# Tuning a minibinder against a Comamonadaceae ATPase

The target is an ATPase from Comamonadaceae, possibly a single domain of it.

Target sequence: MHHAPFTISRLLKAPRPLVWEVYSSPAHLQHWLGPKGSTVTHSQLDFREGGSYHYAMTLEGGMELWGKWLFLELQAPEKLVLVQCFSDPQGGATRNPWAAGWPMYTHSTTTLTEQDGGTLMTLVWAPHEASAEEEALFAASHDSMRQGWSGNIDVLEDYLSLLQTA

Starting binder: SRREIIEYIIRMLERVPDGSGAFDKLKTVIDQIFWIFPMIGAMDEDIEEELELLDEAVDARNPEKTRRHRRRLLELLRRELRRE

Co-folded model of the target and the binder:
Amino acid sequence: MHHAPFTISRLLKAPRPLVWEVYSSPAHLQHWLGPKGSTVTHSQLDFREGGSYHYAMTLEGGMELWGKWLFLELQAPEKLVLVQCFSDPQGGATRNPWAAGWPMYTHSTTTLTEQDGGTLMTLVWAPHEASAEEEALFAASHDSMRQGWSGNIDVLEDYLSLLQTA
Amino acid sequence: SRREIIEYIIRMLERVPDGSGAFDKLKTVIDQIFWIFPMIGAMDEDIEEELELLDEAVDARNPEKTRRHRRRLLELLRRELRRE
């Protein structure tokens, strides 16, 4: 069974080269990656096709989680394609520890298009090589995903604003 | 585990003090809960609805609605734990 992927877009009030920079630099990623109030505690970036990003973050109440991205396609300054998973502290791929039916791997494509004096960011996110059960759980979670991504994009917007006024 | 993450969410909501000065802190907690929810899997629709109502109350800085929806959300989350 096939499900539509998750899609969210936002017109960012920043030039595209700056938006690309904050996606492609560990000095920037740690300031906007994750929900408001989280702190990135590990950030190791090899920003190239075939490279990876390995990170940890601590949420407001002290919970720690680890994740990893594997870069499939990087077309600066406009397109970033990656596969992501949870990870252990050594960089190994792991399953989501909270939901048995969550896909081990997900695939995202982020595109950046110059528009109206800013940058239209579009994220397309879907399960990667997942079972039918995993696809169904992911598809059932789209409303929650929109709220979570919207909050993370708000953090990105605030960060971009800070960089432009400093 | 699913039980552990639900307990964590309850603790985050409970740790924010009651009162008119707590809206920004509660907003941060709400944003993190929204980020967590997809990764927990199937959560009851009434839990998601109460979180949205709490978010709206906090955005409006309405202390009575904030207390009401936080209480209801906590009740629903505790119900979820009893099913675990």

Every structure and binding outcome here is predicted by computation, not measured.

## The first two helices and the following loop

Round 1. Which label fits the prediction for R15A/F37L: beneficial, detrimental or neutral?

Result: Neutral, so the starting design remains the running best. In the binder's first helix, Arg15 only grazes target Gly61, and alanine makes no lasting contact. In the loop, Leu37 sits more firmly against target Ser144 than phenylalanine does, without evident benefit.

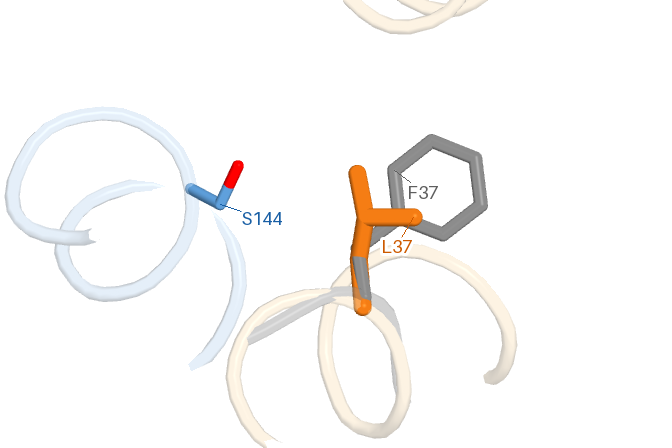
F37L beside target Ser144, with the old side chain gray, the new one orange and the target blue. Dashes in these pictures mark polar contacts in a single prediction; a bond that most other predictions lack is treated as absent in the text.

Round 2. Is the binder with I5M/W35F predicted to be weaker or stronger?

Result: Stronger, and it becomes the running best. Met5 keeps isoleucine's contacts with target Met63 and Trp98. In the second helix, Phe35 retains target Pro35, Met57 and Leu65 while trading Gly34 for Leu59. The smaller ring may suit this hydrophobic patch, though either substitution could be responsible.

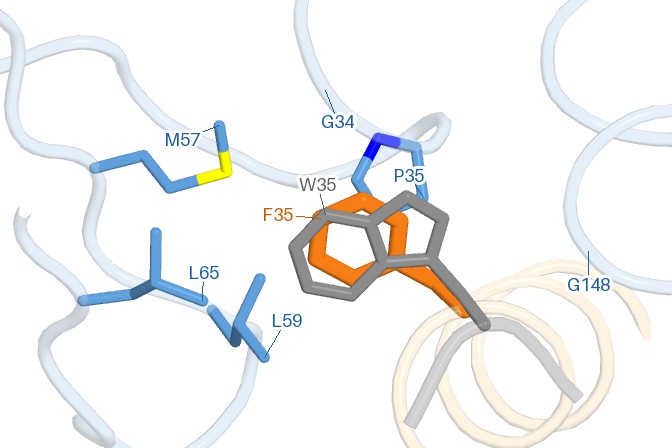
W35F among target Pro35, Met57, Leu59 and Leu65.

Round 3. Is K25E/Q32N predicted to be affinity-enhancing, affinity-reducing or affinity-neutral?

Result: Affinity-reducing. Reversing the charge of binder Lys25 removes its salt bridge to target Glu60. The shorter Asn32 still reaches target Pro35 and the Lys36 backbone, but loses glutamine's packing on Leu59 and Glu60 and its hydrogen bond to the Glu60 backbone. Both substitutions let go of Glu60, a likely cause.

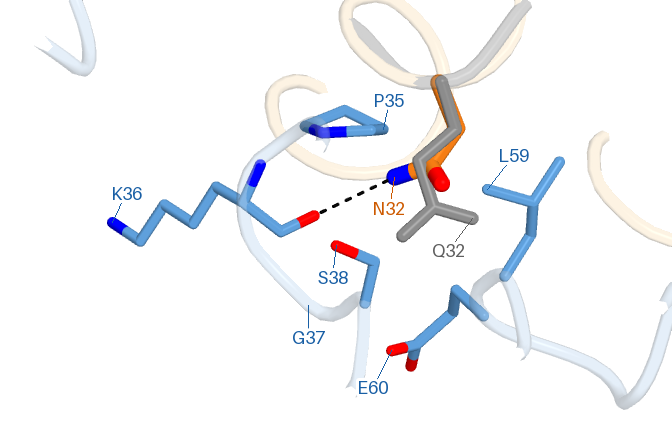
Q32N near target Pro35, Lys36, Leu59 and Glu60.

Round 4. With M5L/G41F swapped in, does the modelled binder hold the target any differently?

Result: Yes, it loses hold. Leu5 keeps target Trp98 but drops Met63. Phe41 lies against target Ser144, while nearby binder Met39 loses target Leu65, Phe86 and its backbone hydrogen bond to Asn96. Replacing a flexible glycine with a bulky ring may unsettle the loop.

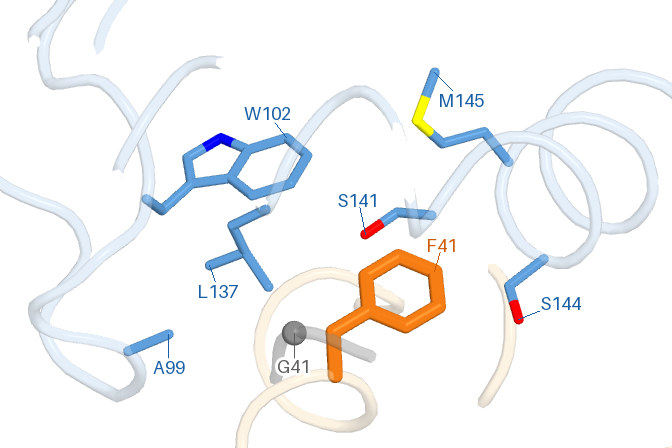
G41F near target Ala99, Leu137, Ser141 and Ser144.

Round 5. Does Y8F/I40F impair predicted binding?

Result: Yes, binding is impaired. Lacking tyrosine's hydroxyl, Phe8 loses the hydrogen bond to the target's Glu60 backbone, though it packs against Leu59, Gly61 and Met63. Phe40, like isoleucine, only skims the target around Trp98, and binder Met39 slips off target Leu65. The blame cannot be divided.

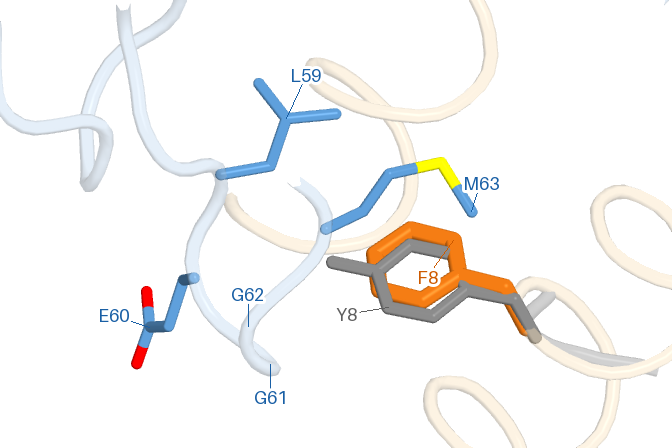
Y8F beside target Leu59, Glu60, Gly61 and Met63.

Round 6. Does M5R/Y8L leave predicted binding intact?

Result: Yes, essentially untouched, and the running best stands. Arg5 leaves target Met63 and merely brushes Trp98, but Leu8 now covers both. The binder shifts, and its Ile36 gains a backbone hydrogen bond to target Asn96. This rearrangement may compensate, so Tyr8's hydrogen bond looks replaceable.

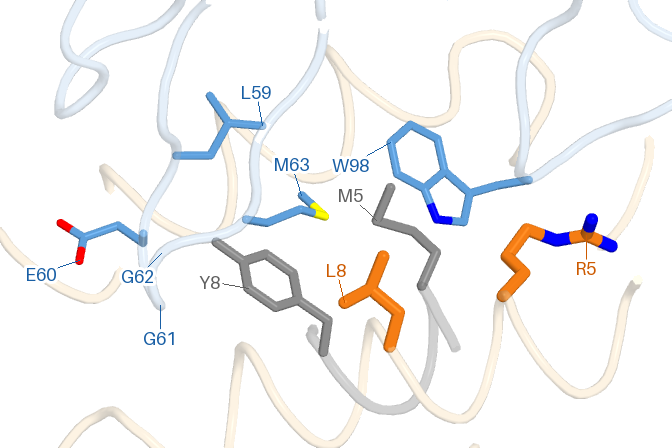
Y8L and M5R near target Glu60, Met63 and Trp98.

Round 7. Is S1W/P38F predicted to be beneficial, detrimental or neutral?

Result: Detrimental, by a wide margin. Trp1 adds packing on target Pro97 and Trp98, which serine hardly reaches. Binder Pro38 rests on target Ser144 and Met145, whereas Phe38 keeps Met145 and extends to Trp125 and Trp149. Meanwhile binder Met39 loses target Trp98. Proline's rigidity may shape the loop in a way extra hydrophobic contact cannot replace.

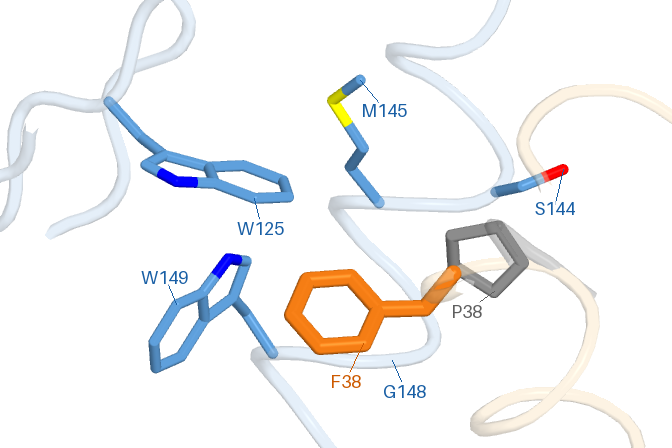
P38F among target Trp125, Ser144, Met145 and Trp149.

Round 8. Weaker or stronger in the prediction: the binder with Y8F/M39Q?

Result: Weaker. Phe8 again forfeits the hydrogen bond to target Glu60. Gln39 preserves the backbone bond to target Asn96 and packing on Trp98, but gives up Leu65 and Phe86, plausibly because an amide suits them less than methionine does. Y8F has now appeared in two weaker designs, but never alone.

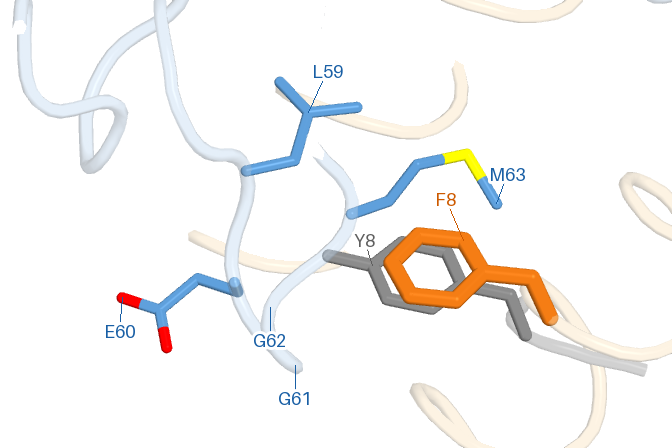
Y8F next to target Leu59, Glu60, Gly61 and Met63.

## The surface around target Lys36, Glu60 and Trp98

Round 9. How does the prediction categorise K27D/T28I: affinity-enhancing, affinity-reducing or affinity-neutral?

Result: Affinity-enhancing, giving a new running best. Binder Thr28 scarcely meets the target, but the larger isoleucine packs against target Lys36 and Glu60, probably along their hydrocarbon stems. Binder Asp31 gains a hydrogen bond to the Lys36 backbone. Position 27 makes no stable contact before or after, although a negative charge may be more welcome near that lysine.

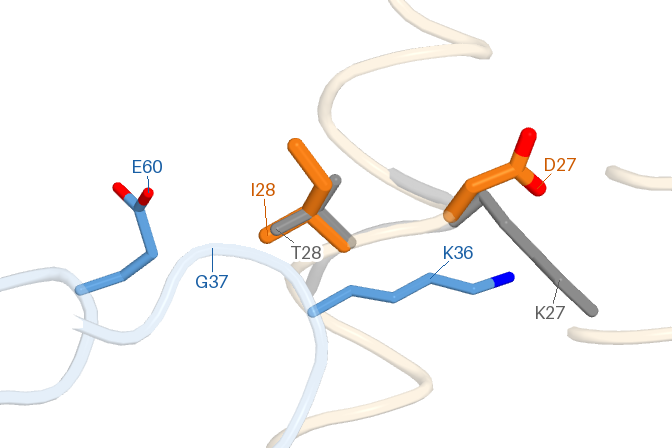
T28I and K27D near target Lys36, Gly37 and Glu60.

Round 10. Does swapping in M5R/M39Y change the binder's predicted hold?

Result: Yes, it loses a great deal of hold. Arg5 keeps methionine's contacts with target Met63 and Trp98. Tyr39 packs on target Trp98 and Trp102, abandoning Leu65, Phe86 and the Asn96 bond, while binder Phe35 and Ile36 both leave target Leu59. Since M5R was tolerated in round 6, tyrosine's bulk is the likelier culprit, though the background differs.

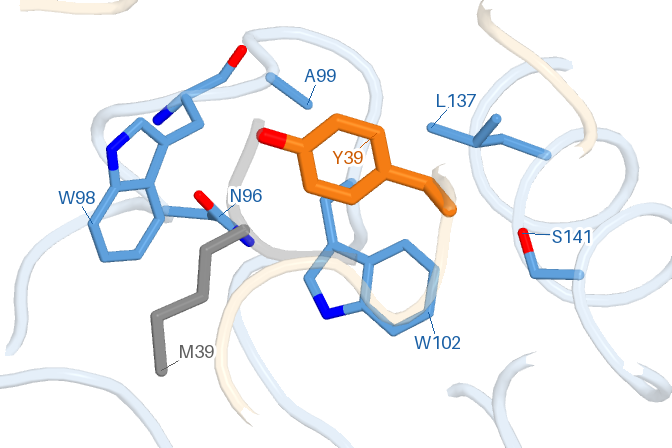
M39Y near target Asn96, Trp98 and Trp102, with the old binder laid onto the new pose.

Round 11. Is S1N/F37Y expected to impair binding?

Result: No, binding is left intact, and the running best is unchanged. Asn1 forms a backbone hydrogen bond with target Pro97, which needs no particular side chain. Tyr37 loses phenylalanine's faint touch on target Ser144. Both positions appear peripheral in this pose.

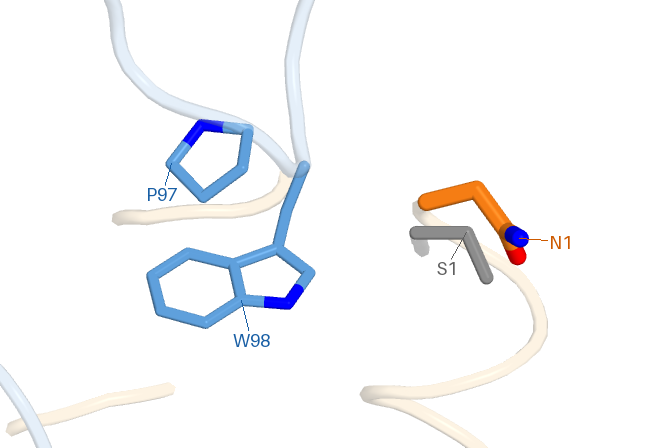
S1N beside target Pro97 and Trp98.

Round 12. Does modelled binding stay intact with Q32A/I40H?

Result: No, it is impaired. Ala32 just grazes target Pro35, losing glutamine's packing and its hydrogen bonds to the Lys36 and Glu60 backbones. Binder Lys25 also loses its salt bridge to target Glu60. His40 makes no lasting contact, but isoleucine offered little there, so shortening Gln32 is the more plausible cause, echoing round 3.

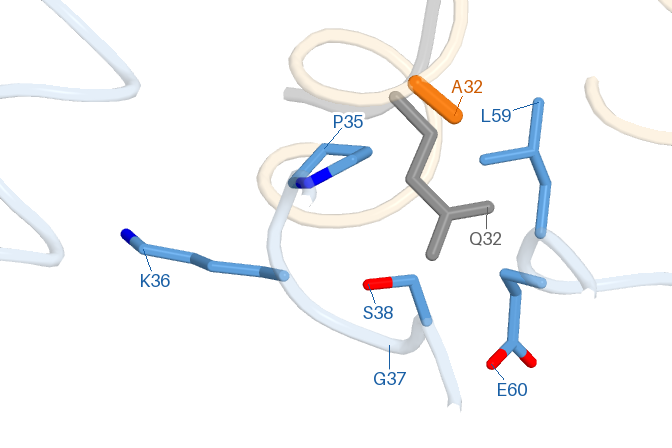
Q32A near target Pro35, Lys36, Leu59 and Glu60.

## The loop and helix end near target Trp102 and Ser144

Round 13. Which predicted label suits R2A/M39H: beneficial, detrimental or neutral?

Result: Beneficial, and this becomes the running best. Position 2 only brushes target Trp98 either way. His39 exchanges methionine's contacts with target Leu65, Phe86 and Asn96 for Ala99 and Trp102, keeping Trp98. Binder Asp27 now forms a salt bridge with target Lys36. Histidine's compact ring may fit beside the tryptophans better than tyrosine's, although R2A could contribute.

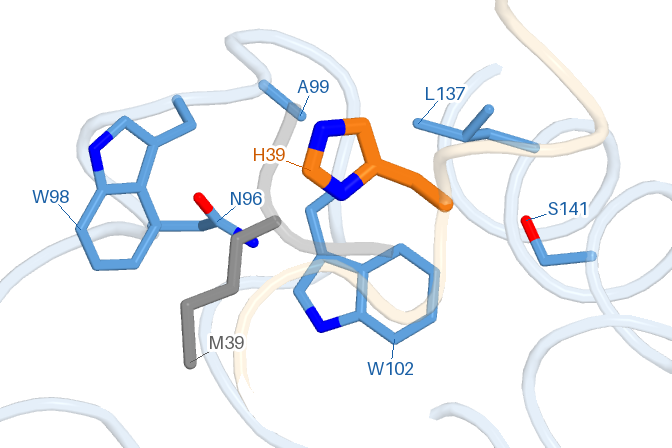
M39H near target Trp98, Ala99 and Trp102, with the old binder laid onto the new pose.

Round 14. Does F37D/P38A make predicted binding weaker or stronger?

Result: Much weaker. In the running best, binder Phe37 now packs on target Trp98 and Pro38 on target Trp102. Asp37 swaps its packing for a hydrogen bond to target Ser144, and Ala38 makes only glancing contacts. Lost tryptophan packing and a floppier loop could both matter.

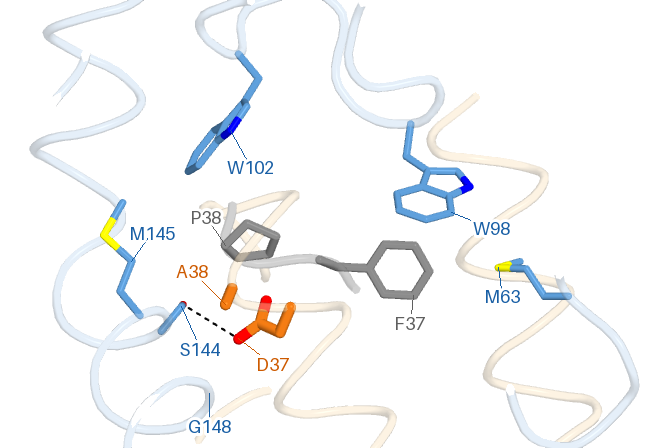
P38A and F37D near target Trp98, Trp102, Ser144 and Met145.

Round 15. Is F35N/D55L expected to be affinity-enhancing, affinity-reducing or affinity-neutral?

Result: Affinity-neutral, so it is not carried forward. Asn35 keeps target Pro35, loses Gly34 and Met57, and hydrogen bonds to the Gly148 backbone. Binder Ile36 picks up target Pro35 and Leu65, perhaps covering for the missing ring. In the third helix, Leu55 just reaches target Gln147, where aspartate had no lasting contact.

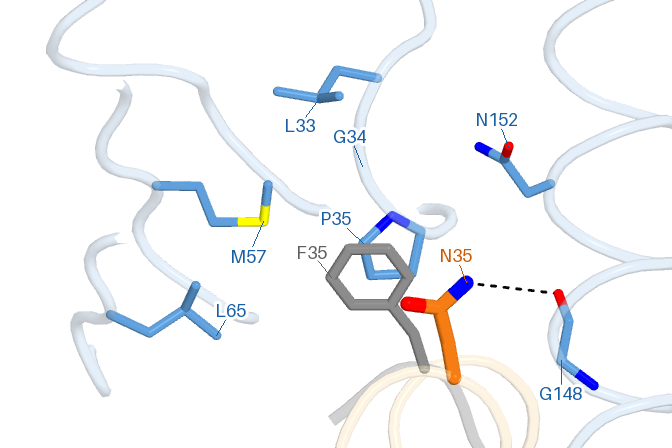
F35N among target Gly34, Pro35, Met57 and Gly148.

## The whole interface

The best design comes from round 13. It carries R2A/I5M/K27D/T28I/W35F/M39H and is predicted to bind far better than the start, with a confidently modelled interface.

Final binder: SAREMIEYIIRMLERVPDGSGAFDKLDIVIDQIFFIFPHIGAMDEDIEEELELLDEAVDARNPEKTRRHRRRLLELLRRELRRE

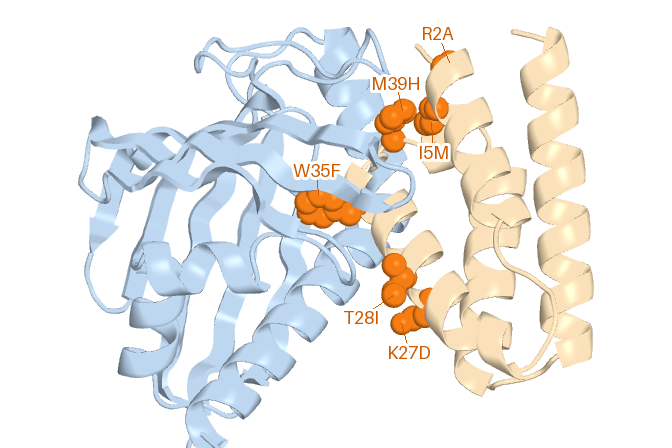
The final complex, with the target pale blue, the binder pale orange and side chains that differ from the start as orange spheres.

## What this target wants

Every substitution came paired, so these preferences are inferences. Around target Lys36 and Glu60, the predictions favor a long polar Gln32 reaching both backbones, a hydrophobic Ile28, and complementary charges from binder Lys25 and Asp27.

Around target Trp98 and Trp102, they favor a binder loop with hydrophobic Phe37, rigid Pro38 and compact His39, followed by Gly41. Binder Met5, Tyr8, Phe35 and Ile36 cover the hydrophobic surface from target Pro35 to Trp98, though 5, 8 and 35 accept alternatives when other contacts adjust.

The predictions argue against shortening Gln32, reversing Lys25's charge or replacing Pro38. Designs with phenylalanine at binder positions 8, 40 or 41, aspartate at 37, or tyrosine or glutamine at 39 also fare worse.